User: The target is a DUF6673 family protein from Filifactor alocis.

Target sequence: MAQFKRRNNVLDLDFDGVLFTVDPTKKEFLNAVNNFRKKAVEMQDLSDSEDFAKSFESALKGLVGCIDEMLGENAAKKIFGDSEINLFDCLDVIEYVMNSLQEFNAEKSKKYNIARVAR

Starting nanobody, numbered sequentially along the chain: EVQLQASGGGFVQPGGSLRLSCAASGSTISGYMIGWFRQAPGKEREFVSAILEGIITLSYYADSVKGRFTISRDNSKNTVYLQMNSLRAEDTATYYCAPVYDPETAAQYPYWGQGTQVTVSS

Predicted structure:
Amino acid sequence: MAQFKRRNNVLDLDFDGVLFTVDPTKKEFLNAVNNFRKKAVEMQDLSDSEDFAKSFESALKGLVGCIDEMLGENAAKKIFGDSEINLFDCLDVIEYVMNSLQEFNAEKSKKYNIARVAR
Amino acid sequence: EVQLQASGGGFVQPGGSLRLSCAASGSTISGYMIGWFRQAPGKEREFVSAILEGIITLSYYADSVKGRFTISRDNSKNTVYLQMNSLRAEDTATYYCAPVYDPETAAQYPYWGQGTQVTVSS
Repeated sequence: MAQFKRRNNVLDLDFDGVLFTVDPTKKEFLNAVNNFRKKAVEMQDLSDSEDFAKSFESALKGLVGCIDEMLGENAAKKIFGDSEINLFDCLDVIEYVMNSLQEFNAEKSKKYNIARVAR
Repeated sequence: EVQLQASGGGFVQPGGSLRLSCAASGSTISGYMIGWFRQAPGKEREFVSAILEGIITLSYYADSVKGRFTISRDNSKNTVYLQMNSLRAEDTATYYCAPVYDPETAAQYPYWGQGTQVTVSS
């Protein structure tokens, strides 16, 4: 008897052996991505108006929060472990997530184009 | 590792303008925070401005230059610029550009290269 199997809609992420699996179609993940975009605008405006060290620290805490919203509670701590968390590493993590999401969406779009007459 | 070269300094009268360039080679400036620092004779090095471009863009300014200086970048030329307007005598210094790895140590980390001299005098 044939069994119905659902399509595996997951984003598999690997941070030097620290693994995450997220469903990029879930509302919680999409909200986290949208919140990052909003915070990125706020961080840019704030960085022009504050003391350099304080603005840098505020941006770092904000980006750690974005990572945890995207990948789950304490995700940044899991990725970085006992290492000191810095702004550049946080940006690299988020960029990896966003590039992986873009690749996922591109592959899904290609499948839709095959099901429709190509343009 | 990115290599940076500052240029564009010169002699200018108070109220004048100059544009400094920080040209990068060996690597793209994408993913680096690039900072401008200055040191006048007999004074400590001080932070002037920094820009980071990656998935987001962040710009920072020292209080002494806010509203007068503008940091920017041109990806096609792999260069960071510092537009300095309304120059004052106290802006006289050697200006350096360097990658910023840690804001707590930013003023402590050495400049790479000789920098570019800005002299503001009537």

All structures and effects on binding here are computed estimates, with no experimental test behind them. What does Val100→Phe in the nanobody do?

Expert: It is computed to be unfavorable. Val100, in CDR3, rests against target Phe52, and with phenylalanine the nanobody has no reliably modeled position. The ring may be too bulky for that space.

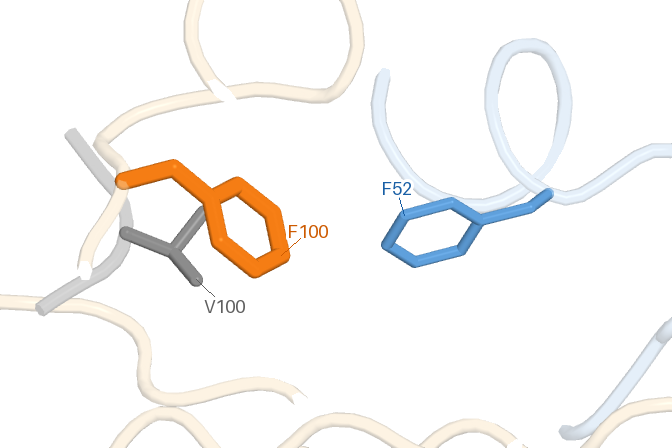
Val100→Phe beside target Phe52, with the old side chain gray, the new one orange and target residues blue. The close-ups each come from a single predicted structure, whose polar contacts are dashed; the text counts only contacts that most of the models share.

User: What about Tyr101→Phe + Pro103→Met?

Expert: This design comes out far behind in the prediction. In the parent's CDR3, Tyr101 grazes target Phe88, while Pro103 lies against target Phe52 and Phe56. Removing the hydroxyl and the rigid proline ring together leaves no dependable pose, and neither substitution can be blamed separately.

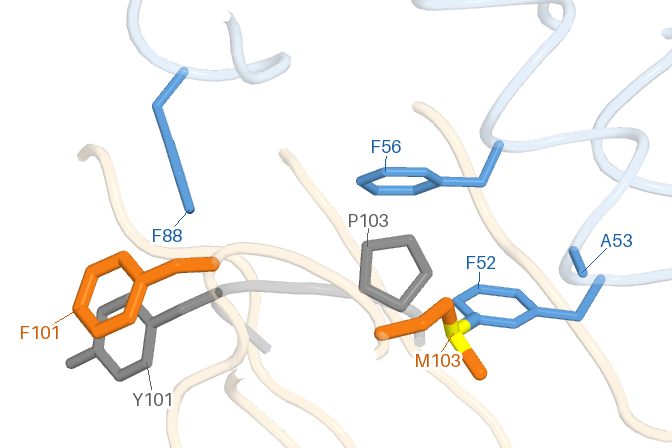
Tyr101→Phe + Pro103→Met with target Phe52, Ala53, Phe56 and Phe88.

User: And Pro103→Phe alone?

Expert: It is predicted to destabilize the complex greatly. Proline's contacts with target Phe52 and Phe56 give way to an uncertain pose. That aromatic patch may need proline's compact shape or its restraint on the loop, beyond simple hydrophobicity.

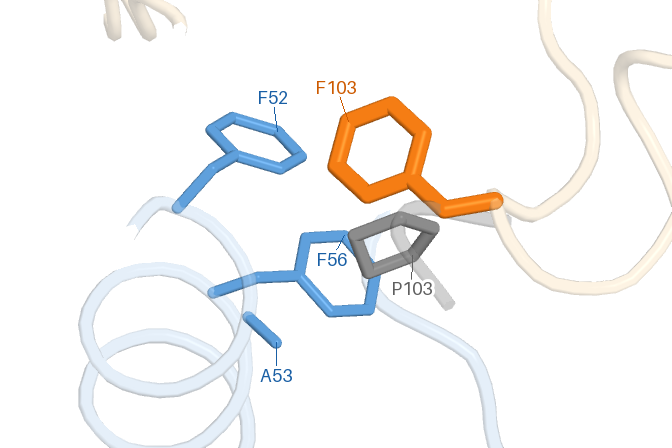
Pro103→Phe with target Phe52, Ala53 and Phe56.

User: How does Ser59→Tyr fare?

Expert: It comes out ahead in the prediction and joins the parent sequence. Ser59, in CDR2, makes a backbone hydrogen bond with target Ser47. Tyr59 instead lies against target Gln44 and Asp45 and forms backbone-to-backbone hydrogen bonds with Gln44 and Leu46. Binder Tyr61 now bonds to target Ser47, and binder Leu58 reaches target Leu46, suggesting a closer fit along this target loop.

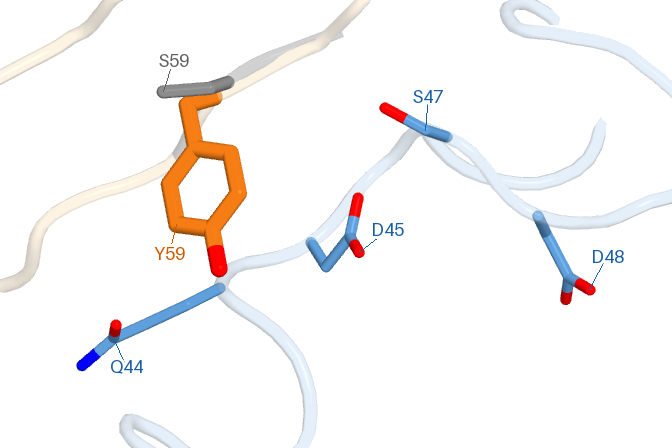
Ser59→Tyr with target Gln44, Asp45, Ser47 and Asp48.

User: What does Gly31→Ser do?

Expert: It is predicted to be neutral, so glycine stays. Either residue at this CDR1 position only brushes target Phe88. Elsewhere, gains and losses may cancel: binder Ile55, for example, picks up target Ile94 but loses Met98.

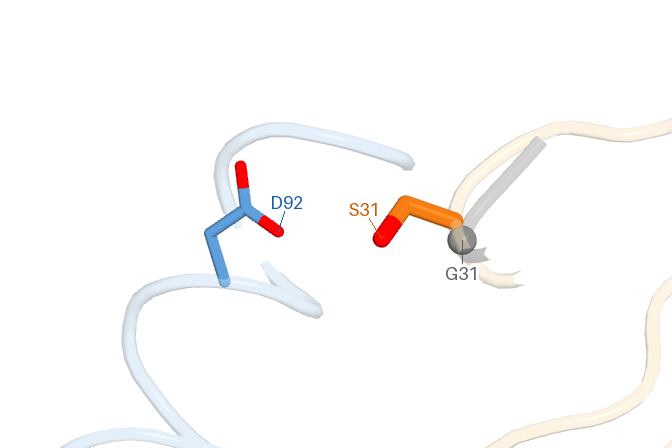
Gly31→Ser with target Asp92.

User: And Leu52→Asp?

Expert: The computed effect is strongly unfavorable. Leu52, in CDR2, nestles against target Phe88 and Leu91, whereas the aspartate design cannot be placed with confidence. Burying a charge against these hydrophobic side chains is probably costly.

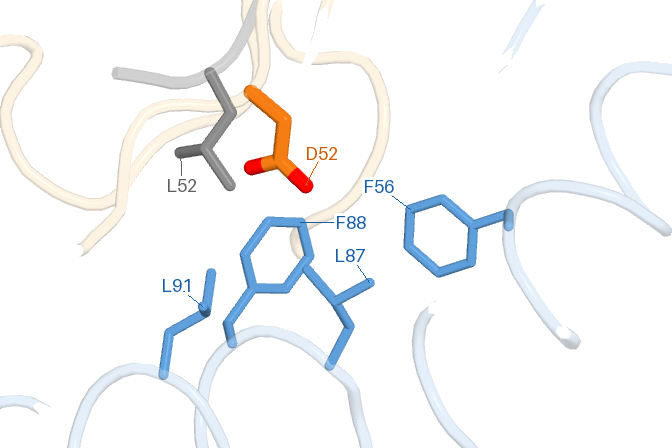
Leu52→Asp laid onto the parent's pose, with target Phe56, Leu87, Phe88 and Leu91.

User: What happens with Gly31→Leu?

Expert: It scores below the parent sequence. Despite its size, leucine skims target Phe88 just as glycine does. Binder Tyr59 loses its hydrogen bond to target Gln44 and its contact with Asp45, so the cost may be indirect, although other contacts appear.

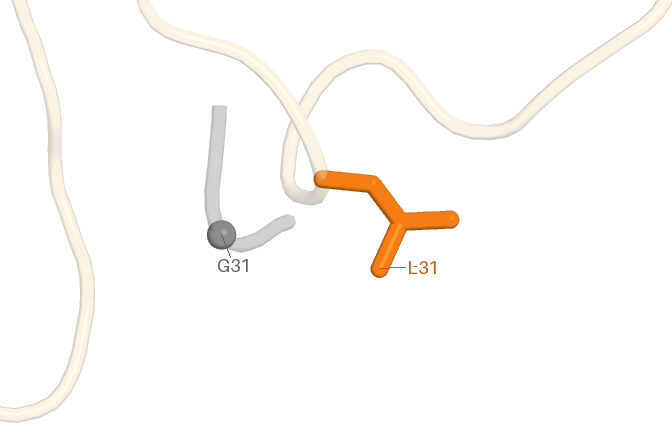
Gly31→Leu, with no target residue close enough to draw.

User: How about Tyr59→Leu?

Expert: It comes out about level in the prediction, and tyrosine is retained. Leucine gives up the backbone bonds to target Gln44 and Leu46 and only grazes Ser47. New contacts may compensate, including binder Thr57 with target Gln44 and binder Ala50 with target Phe52.

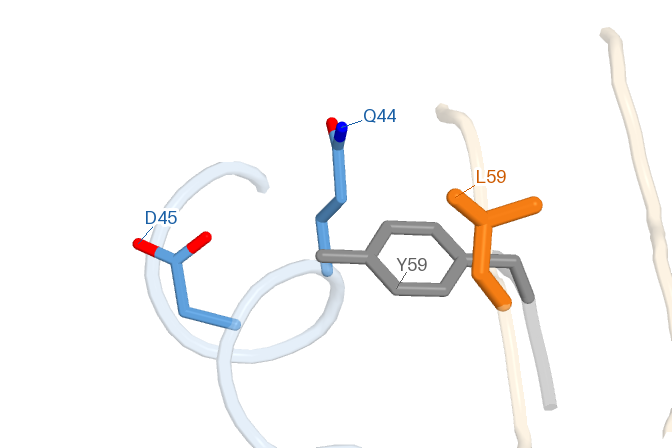
Tyr59→Leu with target Gln44 and Asp45.

User: What about Leu58→Gln + Glu104→Trp?

Expert: The pair is predicted to be highly deleterious. Leu58 in CDR2 sits against target Met43, Leu46 and Leu87, and Glu104 in CDR3 meets target Ala53. With both replaced, no trustworthy pose emerges. A polar amide plausibly suits that hydrophobic cluster poorly, but the bulky tryptophan could also contribute.

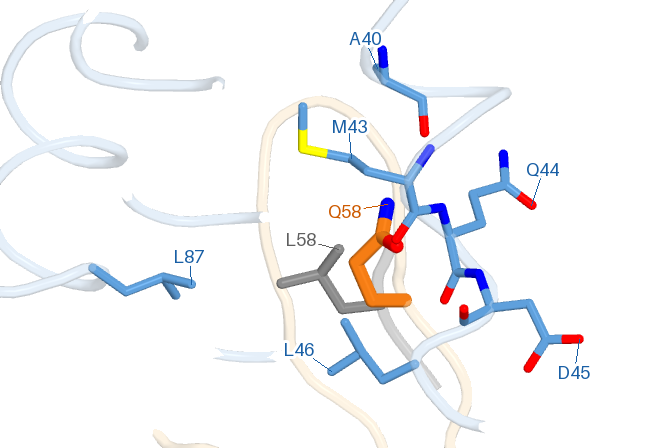
Leu58→Gln laid onto the parent's pose, with nearby target residues including Met43, Leu46 and Leu87.

User: And Ile56→Val + Gln108→Glu?

Expert: This design is computed to be favorable, and both substitutions enter the parent sequence. Valine, one carbon smaller, keeps this CDR2 position's contacts with target Phe36, Ala40 and Leu91 but drops Met43. Position 108, in CDR3, has no persistent target contact before or after. The contacts do not explain the gain, and neither substitution can take sole credit.

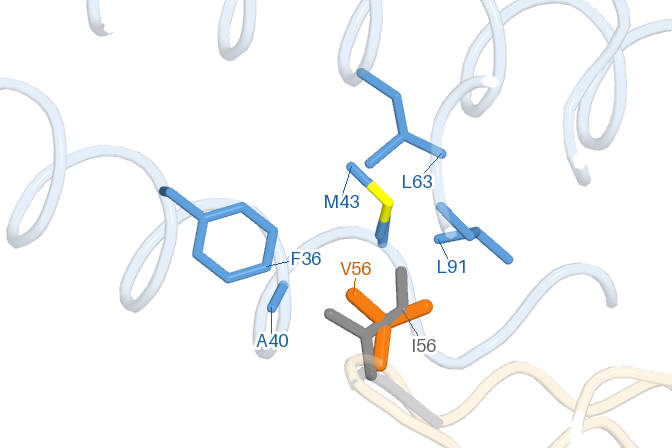
Ile56→Val with target Phe36, Ala40, Met43, Leu63 and Leu91.

User: What does Leu58→Thr do?

Expert: It scores far below the parent sequence. The pose becomes uncertain, probably because the shorter, more polar threonine cannot replace leucine against target Met43, Leu46 and Leu87.

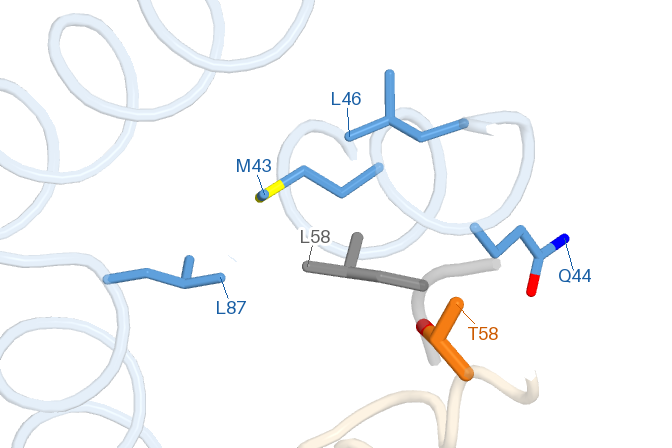
Leu58→Thr with target Met43, Gln44, Leu46 and Leu87.

User: How does Tyr59→Ser fare in this parent?

Expert: Restoring serine is predicted to destabilize the complex markedly. The backbone bond to target Ser47 returns in place of those to Gln44 and Leu46. Binder Leu58 also loses target Leu46 and Leu87, which suggests that position 59 influences how its neighbor sits.

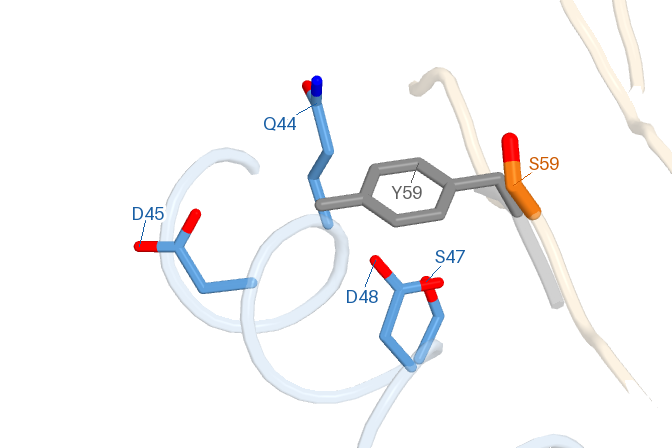
Tyr59→Ser with target Gln44, Asp45, Ser47 and Asp48.

User: And Tyr59→Gln?

Expert: In the prediction it falls far behind. Glutamine keeps the backbone bonds to target Gln44 and Leu46, but loses tyrosine's packing against Gln44 and Asp45, and the pose shifts. Since leucine is tolerated without those bonds in the earlier parent, a sizable, largely hydrophobic side chain may matter more than the bonds themselves.

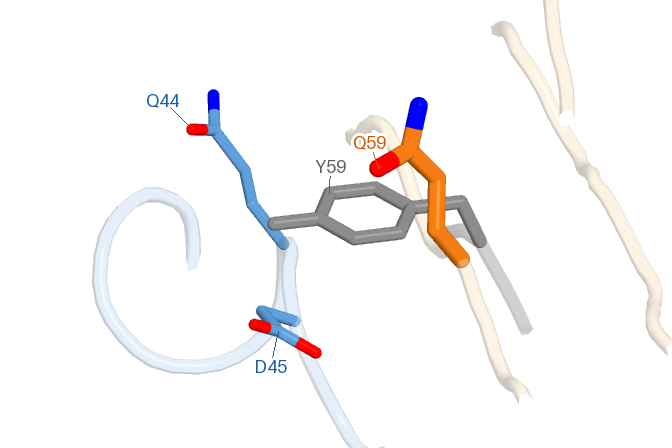
Tyr59→Gln with target Gln44 and Asp45.

User: What about Leu58→Tyr?

Expert: It is computed to be very unfavorable. Leucine's fit against target Met43, Leu46 and Leu87 is replaced by no convincing arrangement. Tyrosine may be too large, and together with threonine it points to a site selective for both size and hydrophobicity.

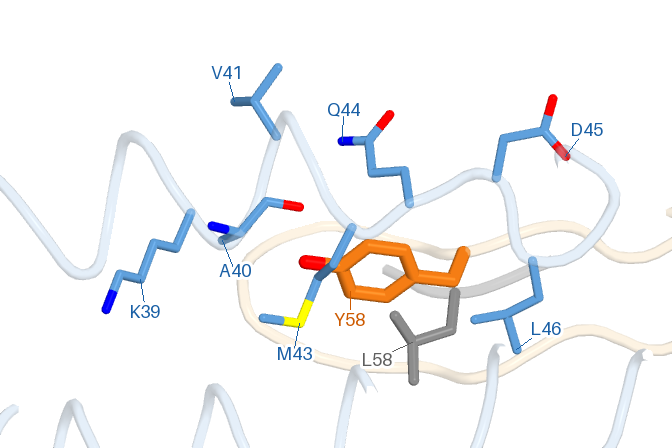
Leu58→Tyr laid onto the parent's pose, with nearby target residues including Ala40, Met43, Gln44 and Leu46.

User: What happens with Tyr101→Arg?

Expert: This substitution is predicted to be strongly deleterious. Tyrosine lightly touches target Phe56 and Phe88, and arginine makes fuller contact with Phe88. However, binder Tyr59 loses its bond to target Gln44 and its contact with Asp45, and binder Ile55 loses target Leu91. These CDR2 losses may outweigh the contacts gained.

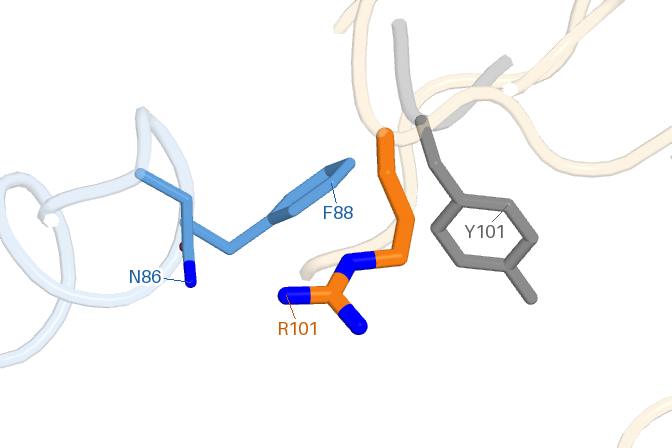
Tyr101→Arg with target Asn86 and Phe88.

User: And Gly54→Arg?

Expert: It is predicted to stabilize the complex substantially and is carried forward. Gly54, in CDR2, has no lasting target contact. Arginine lies along target Leu91 and forms salt bridges with Asp92 and Glu95. Neighboring binder Ile55 gains target Ile94 and a backbone hydrogen bond with Glu95, though it and binder Leu52 lose target Leu91. Arginine seems to suit this helix by covering a hydrophobic residue with its stem while its charged tip reaches the acids.

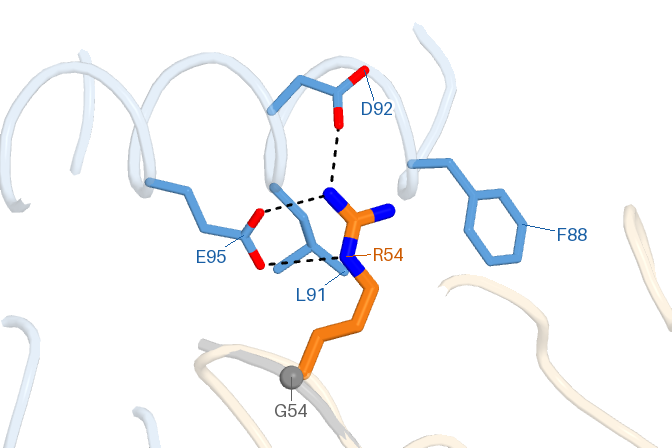
Gly54→Arg with target Phe88, Leu91, Asp92 and Glu95.

User: Which design is best overall?

Expert: The one carrying Gly54→Arg + Ile56→Val + Ser59→Tyr + Gln108→Glu scores far above the start, with a confidently modeled interface.

Final sequence: EVQLQASGGGFVQPGGSLRLSCAASGSTISGYMIGWFRQAPGKEREFVSAILERIVTLYYYADSVKGRFTISRDNSKNTVYLQMNSLRAEDTATYYCAPVYDPETAAEYPYWGQGTQVTVSS

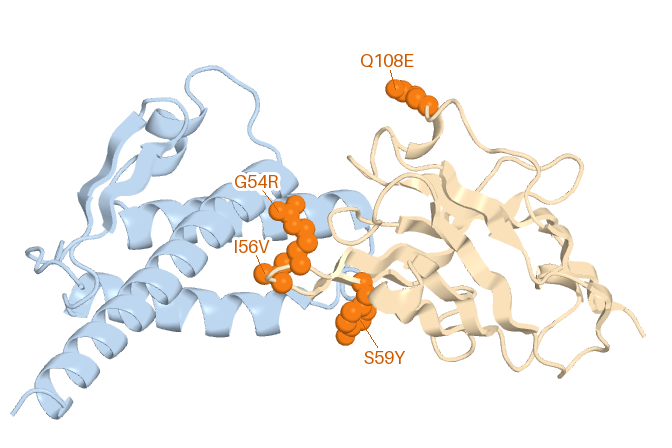
The whole final complex, with the target pale blue, the binder pale orange and side chains that differ from the start as orange spheres.

User: What does this target want from a binder?

Expert: The predictions favor a closely fitted hydrophobic interface, carried mainly by CDR2. Binder Leu52 meets target Phe88, binder Ile55 and Val56 cover the area around target Phe36, and binder Leu58 fits against target Met43, Leu46 and Leu87. The target's Phe52 and Phe56 patch is covered by binder Met33, Phe47, Ala50, Tyr60 and the compact Pro103.

Around that core, they favor arginine at binder position 54, facing target Asp92 and Glu95, and tyrosine at binder position 59, beside target Gln44 and Asp45, with leucine a possible alternative.

In the binder, they disfavor a negative charge at 52, a smaller polar or larger aromatic residue at 58, serine or glutamine at 59, phenylalanine at 100 or 103, and arginine at 101. Enlarging Gly31 brings no predicted benefit.